The target is a stress-response A/B barrel domain-containing protein from Actinomycetes, and the sequence used may be one domain of it. The binding site is mostly helical, bordered by a loop and a strand.

Target sequence: MIRHIVLFKFADRSPRAAAEQVETLRSALQPLAASVPGVLGLRVSADTTSIATHWDAALETEHASWEDLAAYQAHPEHRRAVEAIDAVVAERAVVDYEVT

Starting nanobody (VHH): QWQLVESGGGLVQAGGSLRLSCTASGFTFSEKAMAWYRQTAGNEREWVAFILSVGNPQYAKSVKGRFTISRDNAKNTVYLQMNSLKPEDTAVYYCATAKRYRGYDVSEKYWGQGTPVTVSS

The predicted pose of the binder on its target:
Amino acid sequence: MIRHIVLFKFADRSPRAAAEQVETLRSALQPLAASVPGVLGLRVSADTTSIATHWDAALETEHASWEDLAAYQAHPEHRRAVEAIDAVVAERAVVDYEVT
Amino acid sequence: QWQLVESGGGLVQAGGSLRLSCTASGFTFSEKAMAWYRQTAGNEREWVAFILSVGNPQYAKSVKGRFTISRDNAKNTVYLQMNSLKPEDTAVYYCATAKRYRGYDVSEKYWGQGTPVTVSS
Repeated sequence: MIRHIVLFKFADRSPRAAAEQVETLRSALQPLAASVPGVLGLRVSADTTSIATHWDAALETEHASWEDLAAYQAHPEHRRAVEAIDAVVAERAVVDYEVT
Repeated sequence: QWQLVESGGGLVQAGGSLRLSCTASGFTFSEKAMAWYRQTAGNEREWVAFILSVGNPQYAKSVKGRFTISRDNAKNTVYLQMNSLKPEDTAVYYCATAKRYRGYDVSEKYWGQGTPVTVSS
């Protein structure tokens, strides 16, 4: 099983925009669990700590294999989701690892 | 070389309208989401709206119902129609898109130079 973790830092970091930006991520990403074959799990979570040095949100996905992760990332629906994410995100960081 | 050039800003009375334009070059405009942000002095940039390559506009709550984002892919141009303007809409308006570097998963926001909008009471 492969776990794919993405951290997001929004371009608009004002407190009043936080809920709207997280909803933009959820609206773009949550449908991929149904629309993309081979996605075993998908979760979007906001950082709720108000700690300024923290990143703002996270995506976690699970896939059966490295091949399934690659297919997810190449899928047209995923590319469309990336456009929406790119419209509101300033930075992202990624880690992928195998779960034994 | 990527360029984003905003225009259409100016001085307008409250309740008035302006249409901003952002013309893009140096990348495949038709494949990219485009966004508008705004900034007042001493503050961070605030998201206003975005539009995907296929459409599907989205708006910040503060402007929804008053502003309309649109795009013309044949002209490499994104627009922001701003109606029912308020003094709090006074800002420098920036268009933006994501620039991806070689090495995947790396991207950063690419900004135009901005166009100033002043809404007088």

All structures and binding outcomes here are computed, with nothing measured experimentally. Numbering runs sequentially along each chain, without an antibody scheme.

In the starting model, the binder's CDR2 lies against the target helices, CDR1 touches target Glu83, and CDR3 reaches target Asp86 and the strand beyond. The binder's framework meets the target loop around Ala11 and Asp12. Each variant is built from and compared with the parent, the best design so far.

## Variant 1: positions 33 and 109

Changing alanine 33 to valine and lysine 109 to leucine produces much looser predicted binding than the parent's. Binder Ala33 rests against target Glu83, while binder Lys109 hydrogen-bonds to the target backbone at Asp86 and Val89. The variant cannot be placed reliably, so its contacts are unknown. Branched valine may crowd the helix, but the two effects cannot be separated.

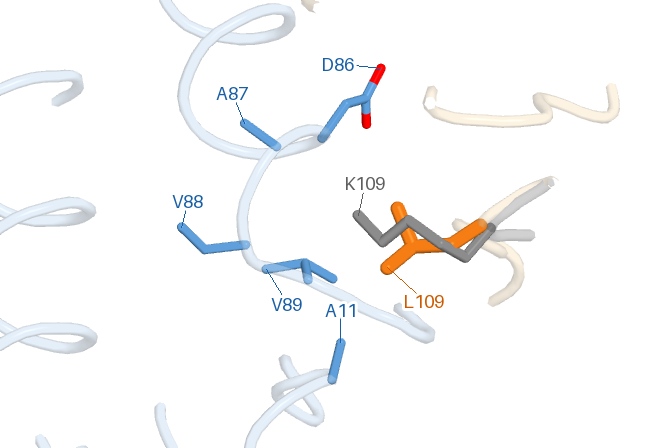
Lysine 109 to leucine on the parent's pose, with the old side chain gray, the new one orange and target residues, including Asp86 and Val89, blue. Throughout, dashed lines are the polar contacts of just the one model drawn; the description keeps to bonds found in a majority of the models.

## Variant 2: positions 53 and 54

Predicted binding with serine 53 to tyrosine and valine 54 to glutamine worsens sharply. Binder Ser53 hydrogen-bonds to target Glu83 through both backbone and side chain, whereas its neighbour Val54 has no lasting contact. No dependable complex emerges. Tyrosine keeps a hydroxyl but probably holds it too far out to replace serine's.

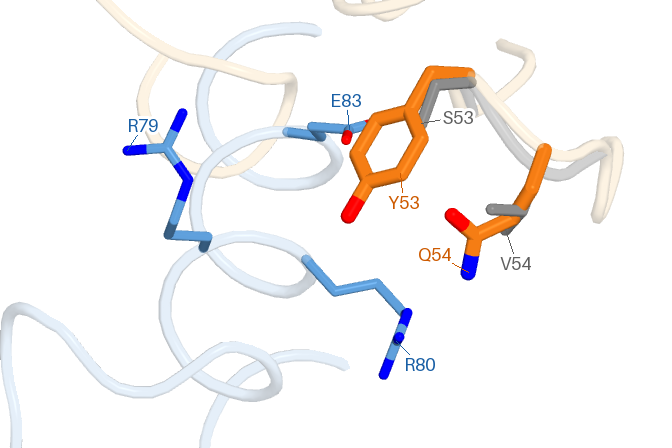
Serine 53 to tyrosine and valine 54 to glutamine on the parent's pose, near target Arg79, Arg80 and Glu83.

## Variant 3: positions 53 and 105

Serine 53 to tyrosine with aspartate 105 to serine leaves the nanobody a much weaker predicted binder. The parent's Ser53 bonds to target Glu83, and its Asp105 lies against target Val94. The new contacts are unresolved, though a second loss with tyrosine suggests that the ring fits poorly.

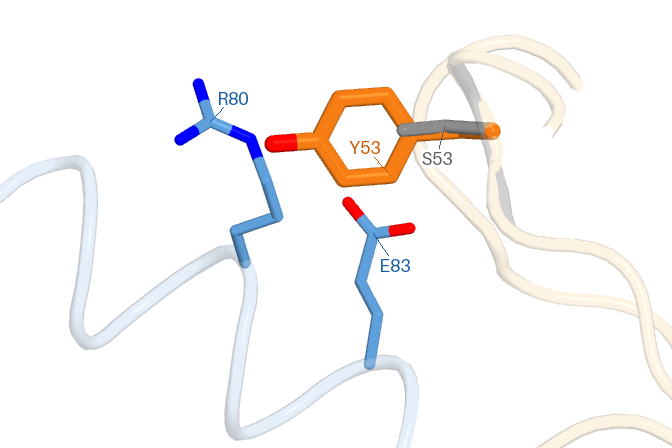
Serine 53 to tyrosine on the parent's pose, beside target Arg80 and Glu83.

## Variant 4: positions 100 and 105

Versus the parent, the variant with arginine 100 to isoleucine and aspartate 105 to glycine is predicted to be much the weaker binder. Binder Arg100 forms a salt bridge with target Asp86, despite lying near the like-charged target Arg92. Isoleucine cannot make that bridge, and glycine offers target Val94 no side chain. Either loss could explain why the model finds no convincing placement.

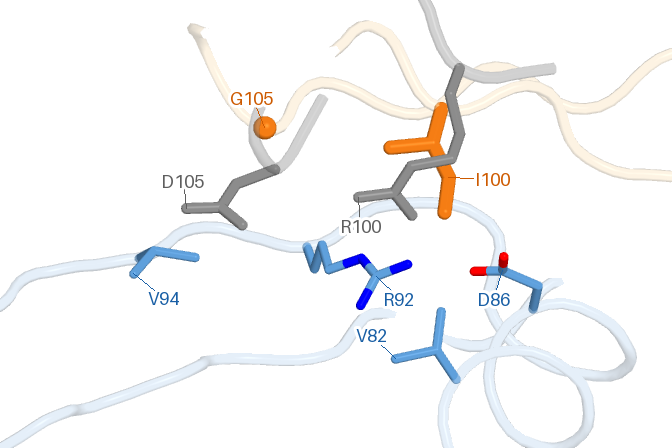
Arginine 100 to isoleucine and aspartate 105 to glycine on the parent's pose, with target Asp86, Arg92 and Val94.

## Variant 5: positions 32 and 100

Changing lysine 32 to phenylalanine and arginine 100 to serine produces far looser computed binding. Binder Lys32 only grazes target Glu83, while binder Arg100 pairs with target Asp86. The variant's orientation is uncertain. Losing the salt bridge may outweigh any relief of repulsion from target Arg92, although the new phenylalanine could also contribute.

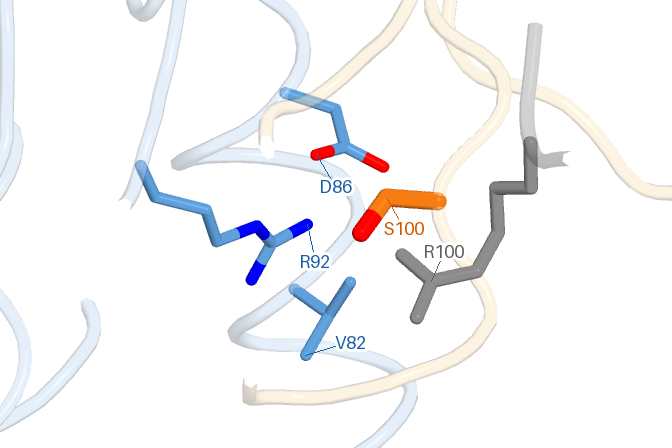
Arginine 100 to serine on the parent's pose, with target Val82, Asp86 and Arg92.

## Variant 6: positions 33 and 109

Modelled binding with alanine 33 to valine and lysine 109 to methionine worsens greatly. Methionine approximates lysine's length but lacks the amine that bonds to the target backbone, and no trustworthy pose shows what it does instead. The valine is shared with variant 1, which hints at limited room against target Glu83.

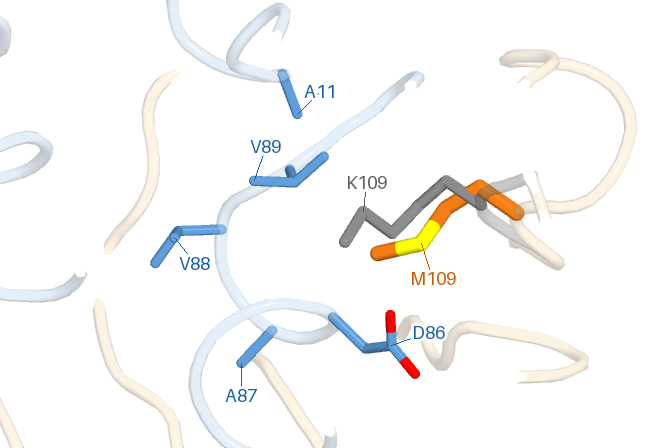
Lysine 109 to methionine on the parent's pose, beside target Ala11 and Asp86 through Val89.

## Variant 7: positions 52 and 53

Leucine 52 to glycine with serine 53 to asparagine leaves a far weaker binder in the prediction. Binder Leu52 covers target Glu83 and Ala84, next to the hydrogen bonds from binder Ser53. The variant has no well-defined bound position. Glycine removes the packing side chain and asparagine alters the hydrogen-bonding reach, so both may disturb this patch.

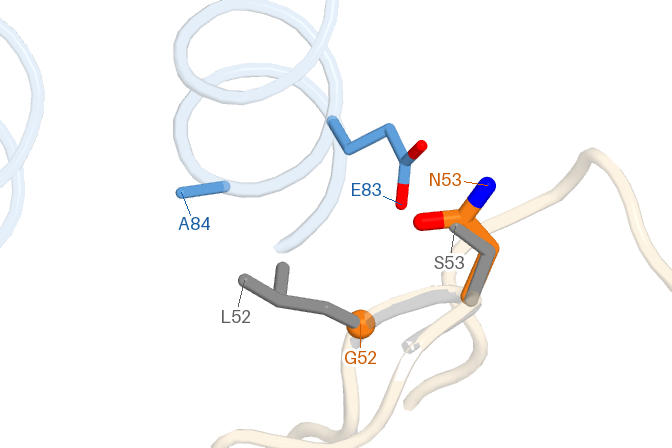
Leucine 52 to glycine and serine 53 to asparagine on the parent's pose, against target Glu83 and Ala84.

## Variant 8: positions 35 and 52

Against the parent, the variant with alanine 35 to glycine and leucine 52 to valine is expected to bind much more weakly. Binder Ala35 just brushes target Ala87, and binder Leu52 sits on target Glu83 and Ala84. Both side chains shrink, possibly leaving gaps, but the modelled complex is too uncertain to show this.

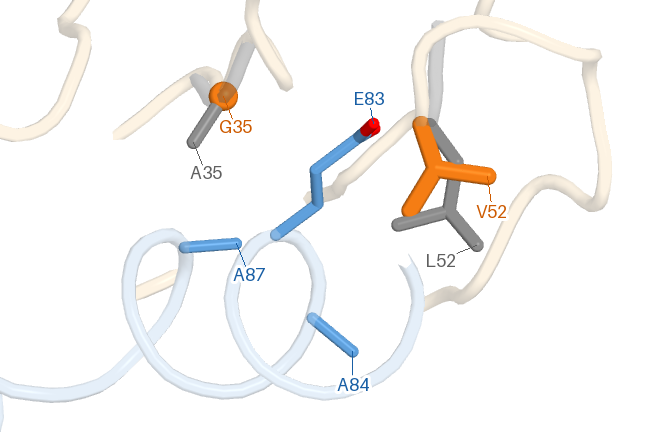
Leucine 52 to valine and alanine 35 to glycine on the parent's pose, with target Glu83, Ala84 and Ala87.

## Variant 9: positions 52 and 105

Changing leucine 52 to valine and aspartate 105 to serine produces much looser predicted binding. The substitutions shorten side chains that meet the target's helix and its Val94, respectively, and no reliable new contacts can be read. Valine may fall short of the helix, though every variant altering binder Asp105 also fares badly. The starting design remains the parent.

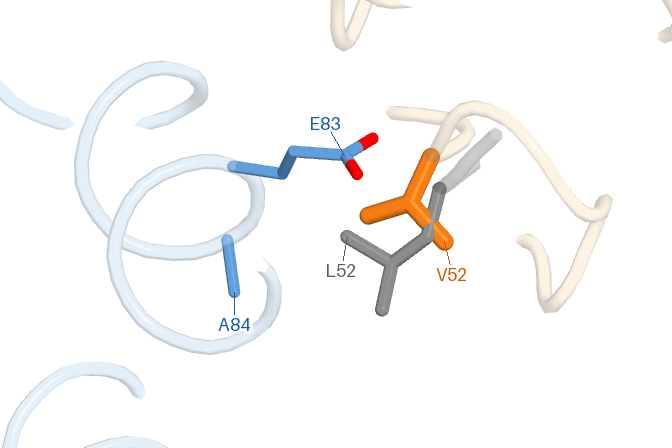
Leucine 52 to valine, beside target Glu83 and Ala84.

## Variant 10: positions 54 and 56

Predicted binding with valine 54 to aspartate and asparagine 56 to aspartate improves greatly. Neither old residue holds a steady contact, whereas both aspartates form salt bridges with target Arg80. Arginine's broad, positively charged end can engage more than one carboxylate, which plausibly explains the gain, although neither substitution is tested alone.

Elsewhere, binder Leu52 now also lies against target Arg80, binder Trp47 meets target Val88, and binder Gln58 hydrogen-bonds to target Thr24. This variant becomes the parent.

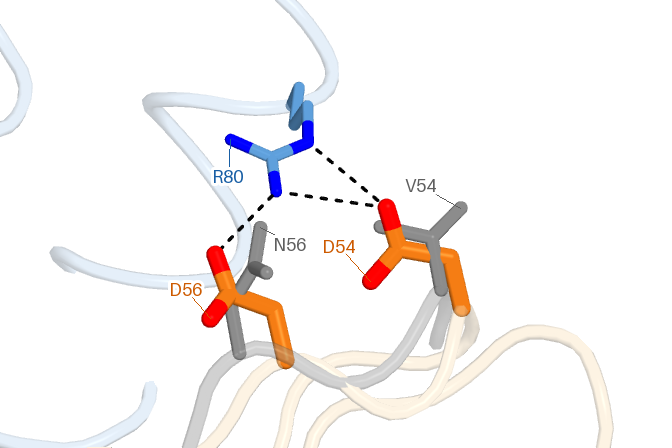
Valine 54 to aspartate and asparagine 56 to aspartate, with target Arg80.

## Variant 11: positions 50 and 52

Phenylalanine 50 to tyrosine with leucine 52 to isoleucine leaves an about equally good predicted binder. Either ring covers target Thr24, Ala84, Ala87 and Val88, and isoleucine keeps leucine's contacts with target Arg80, Glu83 and Ala84. Similar size and character seem to preserve the packing. The bond from binder Gln58 to target Thr24 disappears without evident net cost. Neither substitution is carried forward.

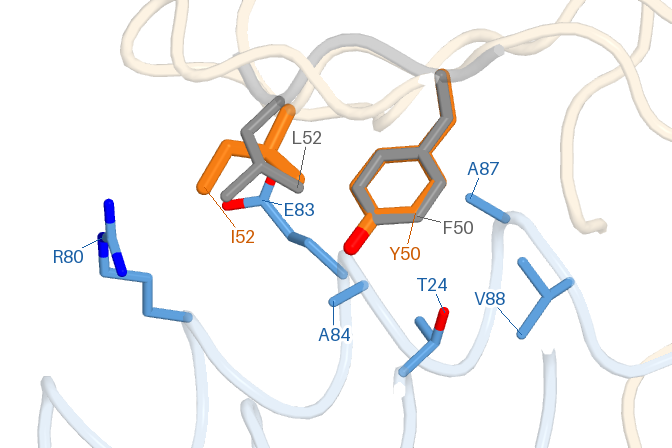
Phenylalanine 50 to tyrosine and leucine 52 to isoleucine, with target Thr24, Arg80, Glu83, Ala84, Ala87 and Val88.

## Variant 12: positions 106 and 109

Versus the parent, the variant with valine 106 to serine and lysine 109 to leucine is predicted to be the stronger binder. Binder position 106 has no persistent contact before or after. The parent's Lys109 bonds to the target backbone at Asp86, Ala87 and Val89, while leucine only skims target Ala11, Asp86 and Ala87. Binder Glu46 regains a salt bridge with target Arg16 seen in the starting model.

The local contacts do not explain the gain. Leucine's acceptance here points toward the valine as the problem in variant 1, although the parents differ. Both substitutions are carried forward.

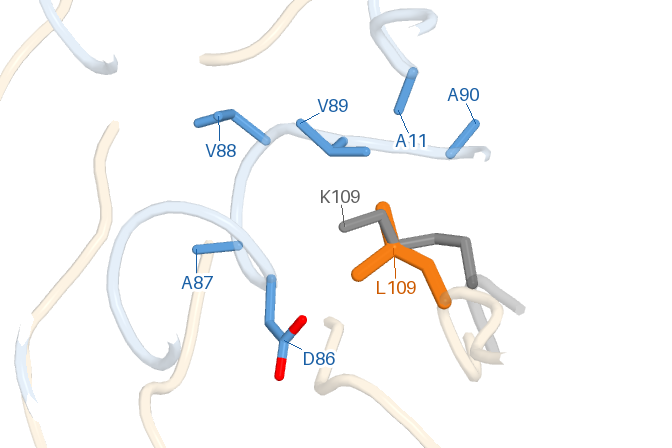
Lysine 109 to leucine, beside target Ala11 and Asp86 through Ala90.

## Variant 13: positions 58 and 109

Changing glutamine 58 to proline and leucine 109 to isoleucine produces far looser modelled binding than the new parent's. Binder Gln58 bonds to target Thr24, and binder Leu109 makes only light contacts; their replacements cannot be positioned with confidence. Variant 11 loses the same bond without apparent harm, so proline's backbone restriction or isoleucine's branching is a likelier cause.

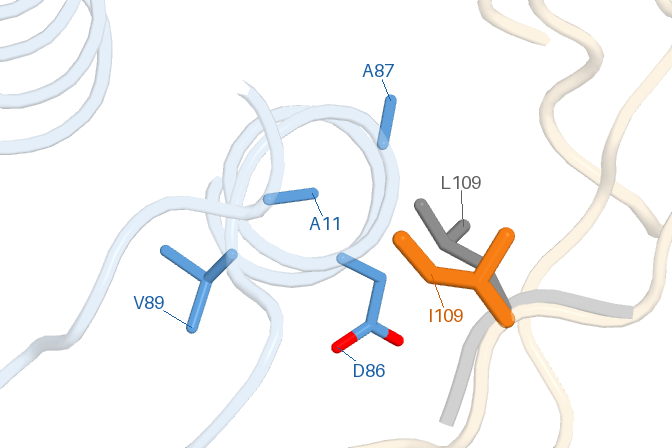
Leucine 109 to isoleucine on the parent's pose, with target Ala11, Asp86, Ala87 and Val89.

## Variant 14: positions 52 and 107

Computed binding with leucine 52 to methionine and serine 107 to glycine worsens steeply. Binder Leu52 fits against target Arg80, Glu83 and Ala84, while binder Ser107 grazes target Asp86, Ala90 and Arg92. No clear binding arrangement results. Flexible methionine may fill leucine's space poorly, or glycine may loosen CDR3.

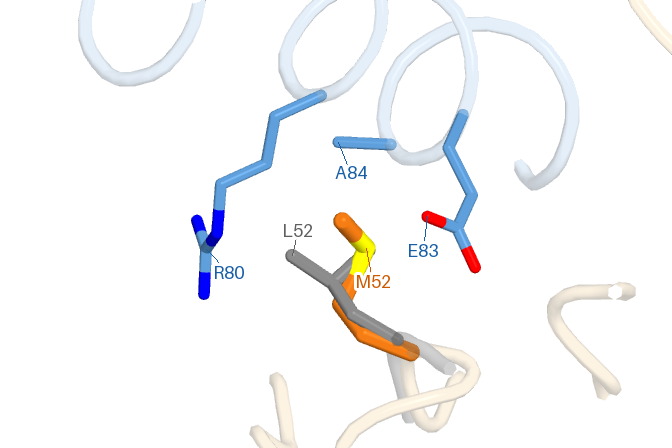
Leucine 52 to methionine, with target Arg80, Glu83 and Ala84.

## Variant 15: positions 104 and 107

Tyrosine 104 to serine with serine 107 to leucine leaves a weaker predicted binder. Binder position 104 loses its glancing contact with target Gln73, and the new Leu107 presses against target Asp86, which serine only brushed. Setting a hydrophobic group against a carboxylate may cost more than the packing returns, though losing the tyrosine ring could also matter.

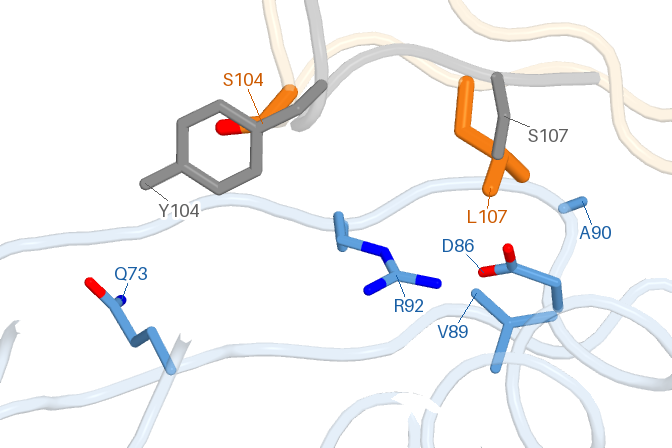
Serine 107 to leucine and tyrosine 104 to serine, with target Gln73, Asp86, Ala90 and Arg92.

## Variant 16: positions 33 and 58

Compared with the parent, the variant with alanine 33 to glutamine and glutamine 58 to asparagine is expected to be a far weaker binder. Its contacts cannot be assigned. Asparagine may be too short to keep the bond to target Thr24, while another enlargement of binder Ala33 fits the idea of crowding at target Glu83.

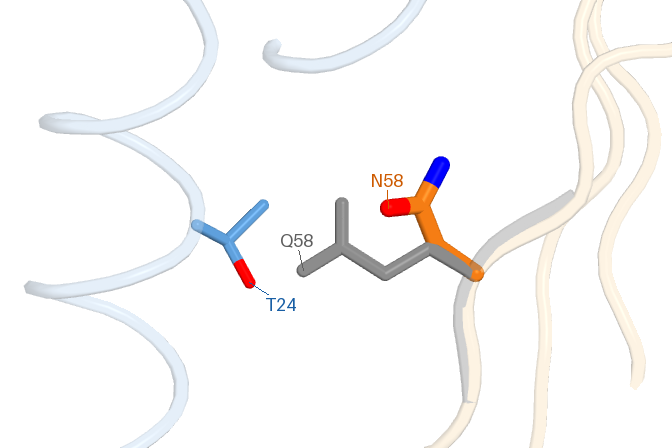
Glutamine 58 to asparagine on the parent's pose, beside target Thr24.

## Variant 17: positions 50 and 107

Changing phenylalanine 50 to asparagine and serine 107 to methionine produces much looser predicted binding. Binder Phe50 spans the largely nonpolar target patch of Thr24, Ala84, Ala87 and Val88, which small, polar asparagine probably cannot cover. Methionine also adds bulk where serine lightly meets target Asp86. Without a credible pose, both explanations stay tentative, and the parent is kept.

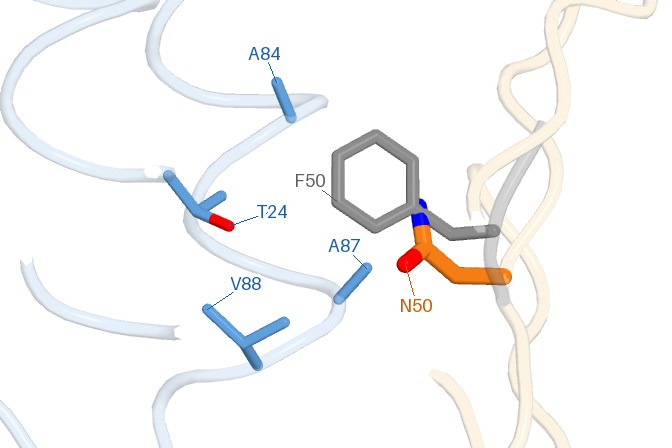
Phenylalanine 50 to asparagine, with target Thr24, Ala84, Ala87 and Val88.

## Overall result

Variant 12 ranks best and is predicted to bind far better than the starting design, with moderate confidence in its modelled interface. It carries valine 54 to aspartate, asparagine 56 to aspartate, valine 106 to serine and lysine 109 to leucine.

Final sequence: QWQLVESGGGLVQAGGSLRLSCTASGFTFSEKAMAWYRQTAGNEREWVAFILSDGDPQYAKSVKGRFTISRDNAKNTVYLQMNSLKPEDTAVYYCATAKRYRGYDSSELYWGQGTPVTVSS

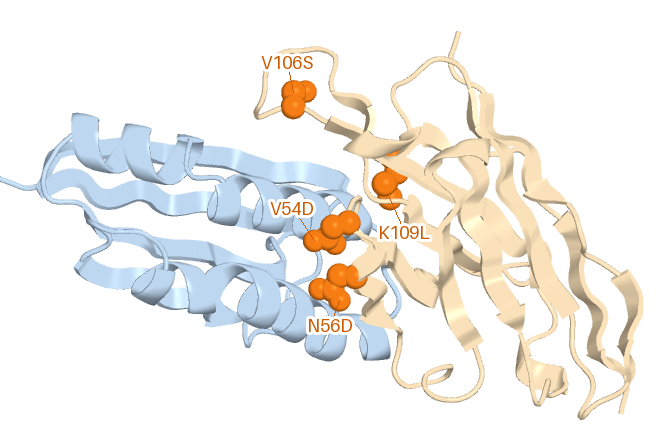
The whole final complex, with the target pale blue, the binder pale orange and side chains that differ from the start as orange spheres.

## What the predictions favor

Every variant pairs two substitutions, so preferences at single positions are inferences. The predictions chiefly favor a CDR2 that matches the target helices in shape and charge. That means an aromatic ring at binder position 50 over the nonpolar patch, leucine or isoleucine at 52, serine at 53 bonding to target Glu83, and aspartates at 54 and 56 facing target Arg80.

Around this core, they favor a small binder Ala33 and the salt bridge from binder Arg100 to target Asp86. The binder's Ser106 and Leu109 are favored together, for unclear reasons. Its framework residues Tyr37, Glu44, Glu46, Trp47 and Lys61 extend the interface but are never varied.

The binder changes to avoid are added bulk at 33 or 53, a small polar residue at 50, glycine, valine or methionine at 52, and proline at 58. In CDR3, the predictions disfavor removing the charge at 100, trimming Asp105, or placing a large hydrophobic side chain at 107 beside target Asp86.